Mutating a minibinder against a DUF695 domain

The target was a bacterial DUF695 domain-containing protein.

Target sequence: MSEKWNTLTSDNWTFCQYKSLKLKAFISLGGTPDQDIVYYVTCTDLEDKKDFFQTEYPELLHALEDINKRYGHWPLADLRAPDEEDAGCGSCSAH

Starting minibinder: NYDFKKIFEGLSQEDKALFSFFAKLLVKYEGAKARKRARKIIKKVENKELREMLSEVLEDYENGELSDEDVDELIELLEKNSDIRFFFRR

Here is the predicted structure of the unmutated complex.
Amino acid sequence: MSEKWNTLTSDNWTFCQYKSLKLKAFISLGGTPDQDIVYYVTCTDLEDKKDFFQTEYPELLHALEDINKRYGHWPLADLRAPDEEDAGCGSCSAH
Amino acid sequence: NYDFKKIFEGLSQEDKALFSFFAKLLVKYEGAKARKRARKIIKKVENKELREMLSEVLEDYENGELSDEDVDELIELLEKNSDIRFFFRR
């Protein structure tokens, strides 16, 4: 079954994120100090220890345009999909 | 009592995220700021049935009438949808 995603869209932004060797980028839903509901485009290290970039948009489509322009050259990871590179899943080799 | 699981599975990804954020605000936070954000979330929801349900849930919550069973179901939704990321500024 796995769908192979290439870019973030309105259909996958909640469970996909761009990943490079050391960084990841994703869209999150959030609230501003003024209590507005916005979409954040965020780039962090893989362990969520430091934010390298963050900006906010009032609408999802604007966040999608920005993240795809900034990070669309990175591989897109589907957080729900089985890891096919680990296809051996602990049984790929004798360990 | 509400059937949150049933309506959740039929939603667009954006409405799923909005519902999850609404649930987080009610479960993890208290106070006027959280309720104001919850009302703004309701206004952004596209699905009409969800909008109407969340309006009723918020009213029940504000009146102290939201049952423990309903709260537990909201918690379960949050746990099952942990991939959705939220950023909350105070």

All structures and binding outcomes here were computed, and none was measured.

1. The first round tried Q13→Y + I41→V + D83→V. Binder Q13, in helix 2, lay against target D11 and F15 and hydrogen-bonded to T14. Binder I41, in helix 3, met target I37, and loop residue D83 grazed target T14 and R80. The predicted effect on binding was a large reduction from the baseline, the best design so far. V41 still met target I37 and V83 reached F15, but Y13 lacked the T14 hydrogen bond, a plausible part of the cost.

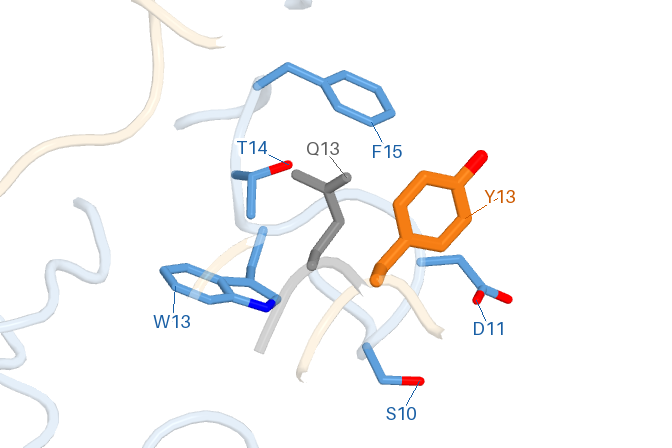
Q13→Y near target D11, T14 and F15, with the old side chain gray, the new one orange and target residues blue. In every panel, a dashed line is a polar contact in that particular model; the description keeps to bonds found in a majority of the models.

2. Next came R89→S. This binder loop residue shared a backbone hydrogen bond with target G31 and rested against T32 and P33. The variant was predicted to underperform the baseline. Serine only brushed target G31 and Y40, and binder F87 also lost its backbone bond to G31. Such a short side chain may have supported the strand's end poorly.

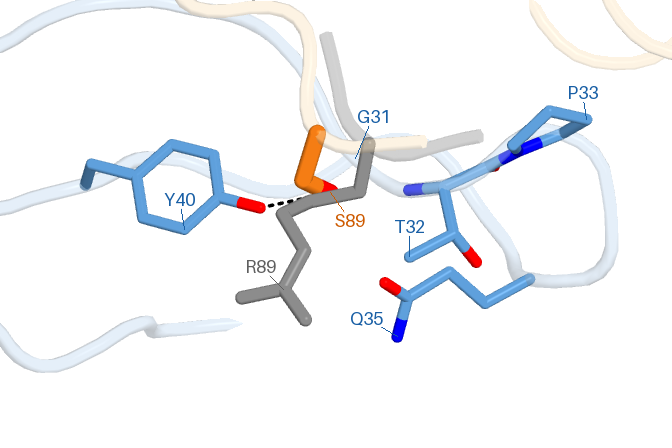
R89→S with target G31, T32, P33 and Y40.

3. This round combined D83→E + F87→W + F88→G. Binder D83 had only marginal contacts. On the binder's strand, F87 paired with the backbone of target L29 and G31 and touched Y40, while F88 skimmed G31. According to the prediction, the variant bound worse than the baseline. E83 reached target F15 and L79, and G88 bonded to S28, but W87 left Y40, and binder K33 and K36 left target Q35. Flexible glycine may have loosened the strand, though it was not tested alone.

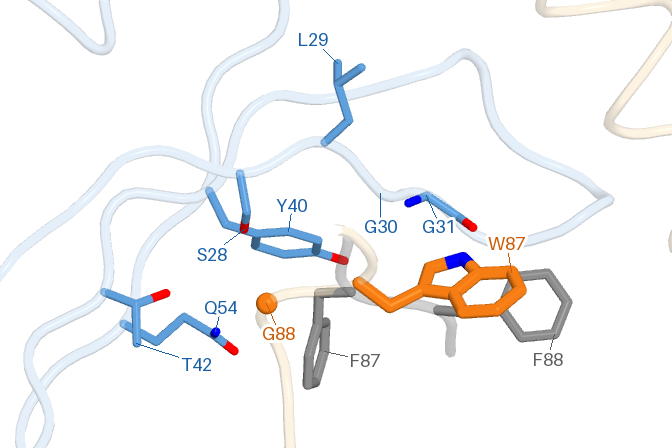
F87→W and F88→G with target S28, L29, G30, G31 and Y40.

4. In A17→S + D83→S + R90→A, binder A17 of helix 2 had sat against target W13, while D83 and the terminal R90 had only glancing contacts. Modelled binding fell far below the baseline. The contacts hardly changed and do not explain the drop, although a polar hydroxyl might suit the tryptophan ring less well than alanine's methyl group.

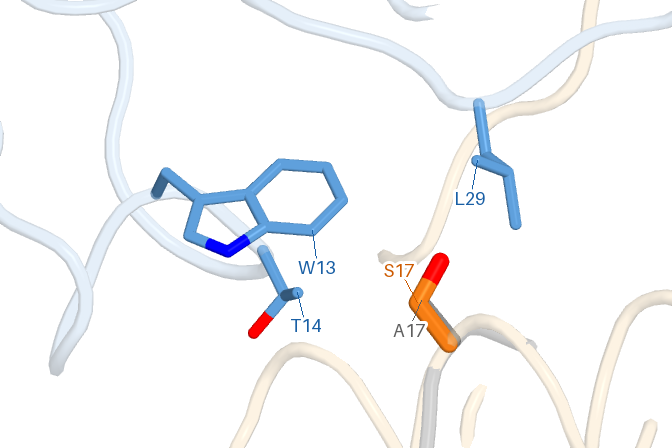
A17→S with target W13, T14 and L29.

5. The next set was F21→Q + R85→F + F87→Y. Binder F21, in helix 2, covered target L29, G30 and I37. Strand residue R85 touched target F26 and S28, bonded to the L29 backbone and formed a salt bridge with D48, and F87 continued the pairing. The set's predicted standing was far below the baseline. Q21 retained only target L29, F85 barely reached T14, and Y87 moved to F26. The lost backbone pairing suggested a displaced strand, with no single mutation clearly responsible.

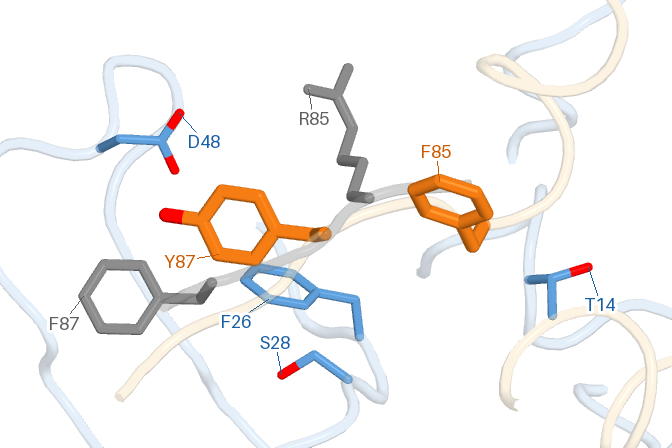
F87→Y and R85→F with target T14, F26, S28 and D48, the old binder laid onto the new pose.

6. A17→S + K36→R + D83→Q altered the binder residues facing target W13, Q35 and the T14 region, respectively. In the model, this looked like a much worse binder than the baseline. S17 and R36 kept their partners and Q83 met target F15, but binder R37 lost its G31 contact and Q35 hydrogen bond. Serine at 17 was again a suspect, but both sets containing it also changed D83.

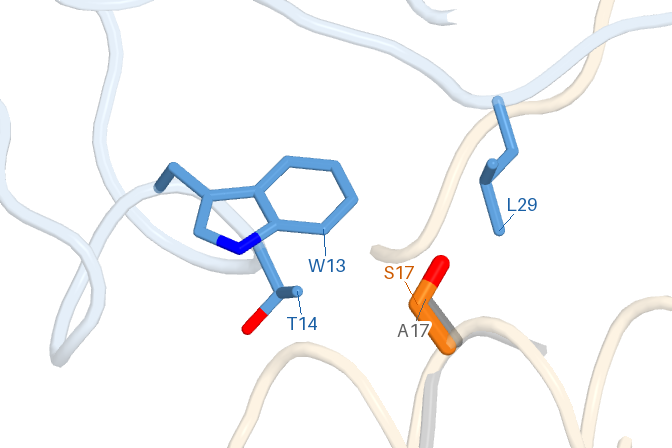
A17→S beside target W13, T14 and L29.

7. I41→F enlarged a helix 3 residue that leaned on target I37. The computed effect was a reduction in binding from the baseline. F41 kept that contact and binder L18 gained it, but binder F21 lost it, and K33 and K36 left target Q35. The ring probably crowded its neighbors, outweighing gains such as a salt bridge from binder K44 to target D36.

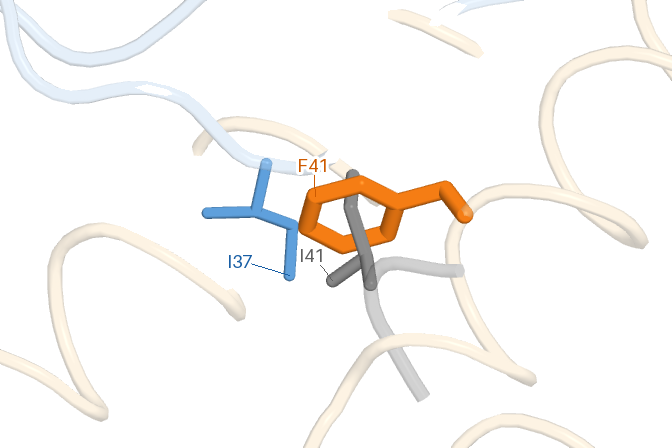
I41→F with target I37.

8. This round tried R37→E + K44→R + F86→G. Binder R37, in helix 3, touched target G31, Q35 and I37 and hydrogen-bonded to Q35 and the T32 backbone. Binder K44 met target I37 and the P58 backbone, and F86 met L29. The variant was predicted to underperform the baseline badly. No reliable arrangement of the complex emerged, so new contacts could not be assigned. An acid near target D34 and D36, or the loss of the ring over L29, could have contributed.

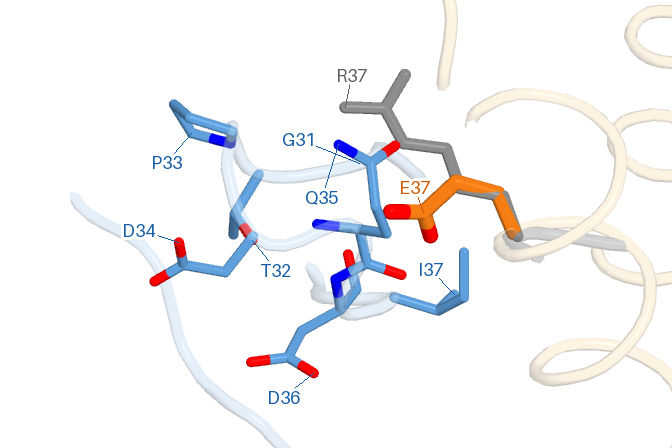
R37→E with target G31, T32, D34, Q35, D36 and I37, the variant laid onto the earlier design's pose.

9. F87→R alone replaced the binder strand's ring beside target Y40. According to the prediction, it bound about as well as the baseline. Arginine kept the backbone pairing and Y40 contact, and added a salt bridge to target D51 and a hydrogen bond to Q54. These gains may have been offset by the cost of drawing charged groups out of water.

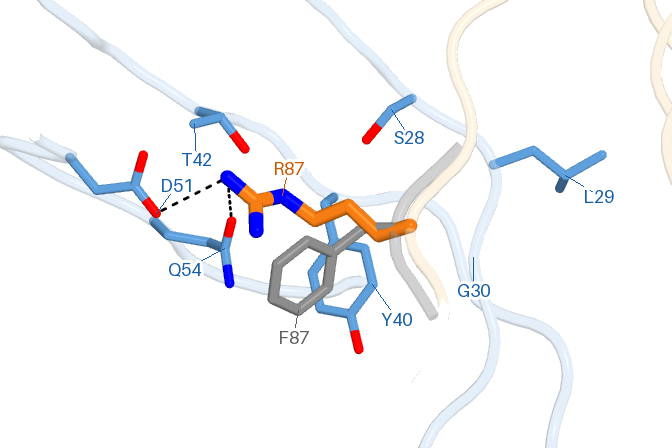
F87→R with target L29, Y40, D51 and Q54.

10. Q13→W changed the binder glutamine that hydrogen-bonded to target T14. Modelled binding fell short of the baseline. Tryptophan lay against target D11, T14 and F15 but, like tyrosine earlier, made no hydrogen bond. This site appeared to value a well-placed polar group above aromatic bulk.

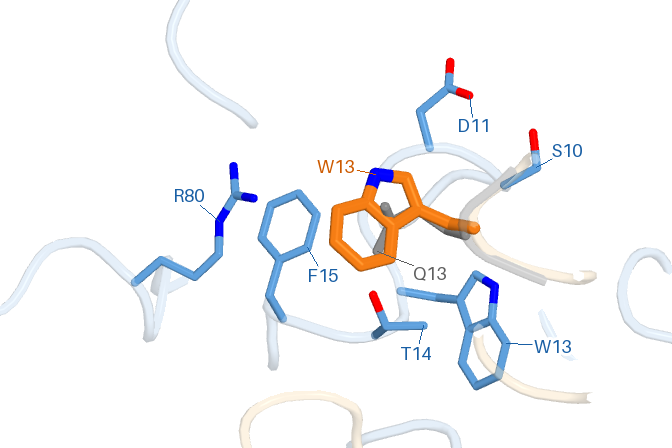
Q13→W with target D11, T14 and F15.

11. In K40→W + F87→R + R89→T, binder K40 of helix 3 had formed a salt bridge with target D36, while F87 and R89 had bonded to the G31 backbone. The set stood below the baseline in predicted binding. R87 again reached target D51 and Q54, but W40 merely rested against Q35 and D36, and T89 traded G31 for hydrogen bonds to Y40. Since F87→R alone was neutral, the cost probably came from position 40, 89 or both.

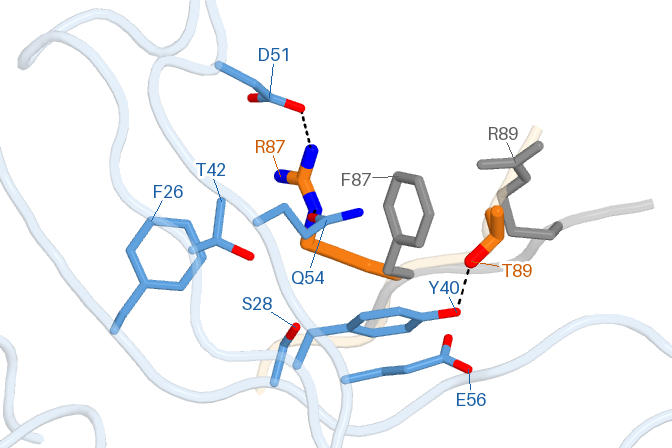
F87→R and R89→T with target Y40, D51 and Q54.

12. R85→F was tried alone, at the binder residue that bridged to target D48 but also lay near the positive K24. The variant looked neither better nor worse than the baseline in the model. Phenylalanine kept target F26 and S28, while the salt bridge and the backbone bonds from binder 85 to L29 and 87 to G31 disappeared. Relief of charge repulsion may have balanced these losses.

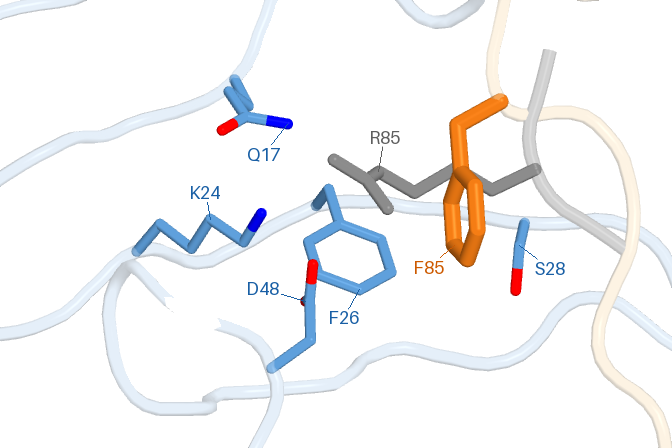
R85→F with target K24, F26, S28 and D48.

13. R37→Y + E52→R + F87→H changed the binder residues facing target G31–I37 and Y40, along with E52 in helix 4, away from the interface. The predicted effect against the baseline was neutral. Y37 kept all of arginine's contacts except the Q35 hydrogen bond, H87 kept phenylalanine's, and R52 remained out of contact. This suggested that position 37 did not require a positive charge.

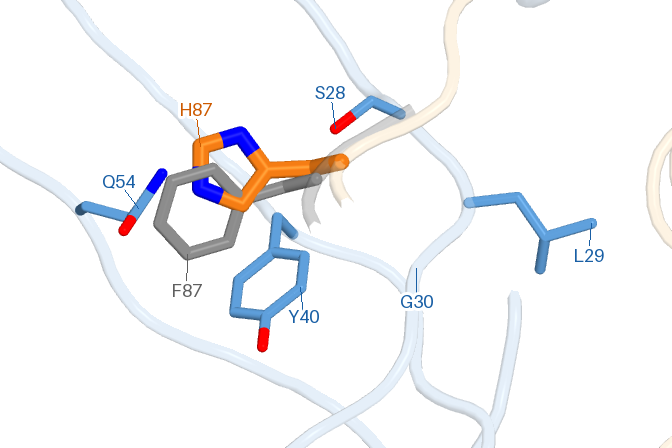
F87→H with target L29, G30, Y40 and Q54.

14. R89→L returned to the binder residue beside target G31, T32 and P33. It was predicted to perform like the baseline. Leucine only grazed target G31, and binder R37 lost its Q35 hydrogen bond. Arginine's contacts at 89 thus seemed dispensable, and the contacts do not clearly explain why leucine fared better than serine.

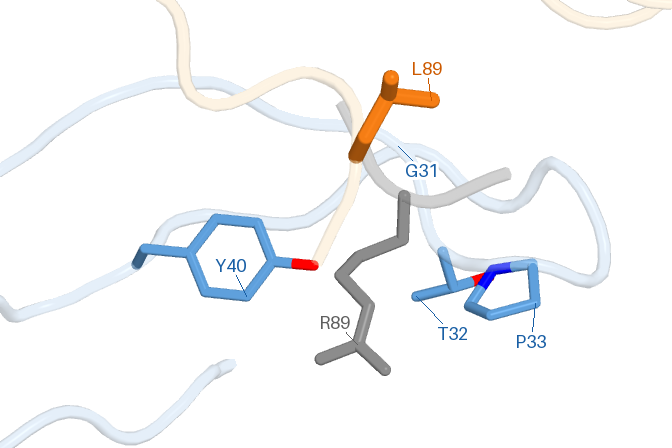
R89→L with target G31, T32, P33 and Y40.

15. F21→G + V27→I + F87→R altered the binder rings over target L29, G30 and I37 and beside Y40, plus a helix 2 valine with no lasting target contact. According to the prediction, the variant bound better, and it became the baseline with all three mutations. Neither G21 nor I27 engaged the target, while R87 bridged to D51. Binder K33 and K36 shifted from target Q35 to P33, and K36 formed a salt bridge with D34. Removing the ring at 21 may have let helix 3 resettle, but only F87→R had been tested alone, and it was neutral.

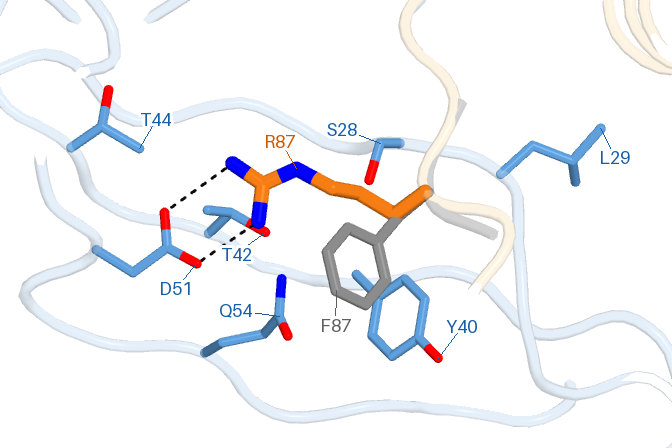
F87→R with target L29, Y40, D51 and Q54.

16. R90→Q changed the binder's last residue, which now made no consistent target contact. Modelled binding paralleled the new baseline, and the mutation was not kept. Glutamine just brushed target P33, probably too peripheral a contact to matter.

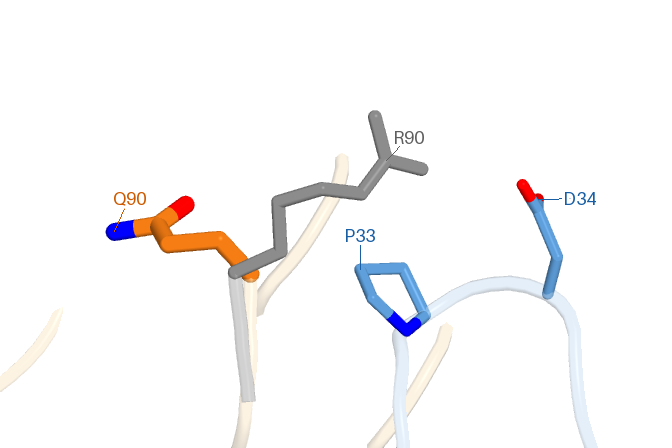
R90→Q with target P33 and D34.

17. R37→F replaced a binder arginine that now touched only target P33. Its predicted standing was above the baseline, and it was carried forward. Phenylalanine lay across target G31, Q35 and I37. Binder K33 and K36 returned to Q35, giving up P33 and the D34 salt bridge, and binder R87 gained a hydrogen bond to target Q54. The ring likely covered this nonpolar patch better than the shifted arginine, perhaps using room left by F21→G. Tyrosine had reached the same patch without a gain, but with F21 present and other mutations alongside.

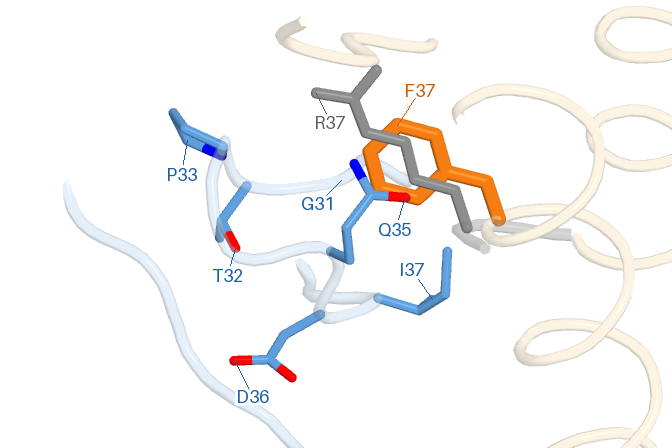
R37→F with target G31, P33, Q35 and I37.

18. K80→M changed a binder residue in helix 5 that had no persistent contact with the target. In the model, the variant looked no better or worse than the baseline, and it was not kept. Methionine also stayed clear of the target, which probably explained the indifference.

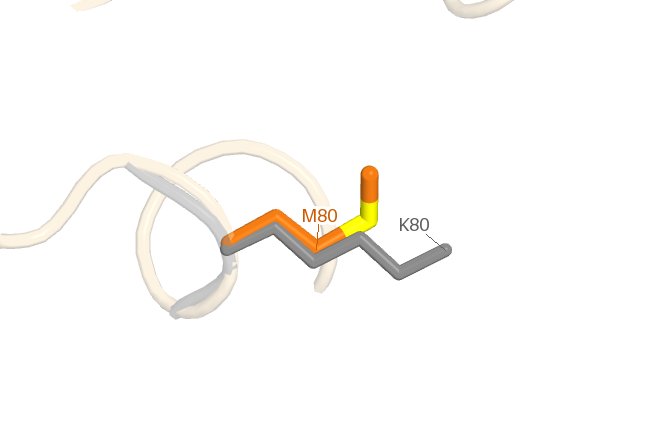
K80→M, with no target residue near enough to be drawn.

The best design came from round 17 and carried F21→G + V27→I + R37→F + F87→R. Its interface was confidently modelled, and it was predicted to bind far better than the start.

Final minibinder: NYDFKKIFEGLSQEDKALFSGFAKLLIKYEGAKARKFARKIIKKVENKELREMLSEVLEDYENGELSDEDVDELIELLEKNSDIRFRFRR

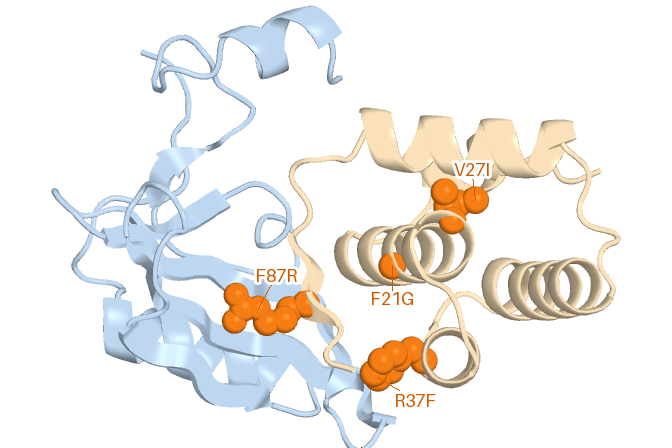
The final complex, with the target pale blue, the binder pale orange and side chains that differ from the start as orange spheres.

Overall, the predictions favored a binder strand at 85–89 paired with the backbone of target L29–G31, flanked by helices 2 and 3. Position 87 accepted phenylalanine or arginine beside target Y40, with arginine also reaching D51 and Q54. Position 85 accepted arginine or phenylalanine, and 89 suited arginine or leucine better than serine. In helix 3, the predictions favored phenylalanine at 37 over target G31, Q35 and I37, at least alongside glycine at 21, and isoleucine over phenylalanine at 41. In helix 2, they favored glutamine at 13, hydrogen-bonded to target T14. The best design also retained binder E14 against target Y39, A17 against W13, L18 and F86 against L29, and K40 bridging to D36, though none was tested alone.

The predictions argued for avoiding bulky rings at binder 13 and 41 and serine at 89. Serine at 17, glutamate at 37, tryptophan at 40, glycine at 86 or 88 and replacements of D83 also deserve caution, but they appeared only in combinations, so their individual costs remain uncertain.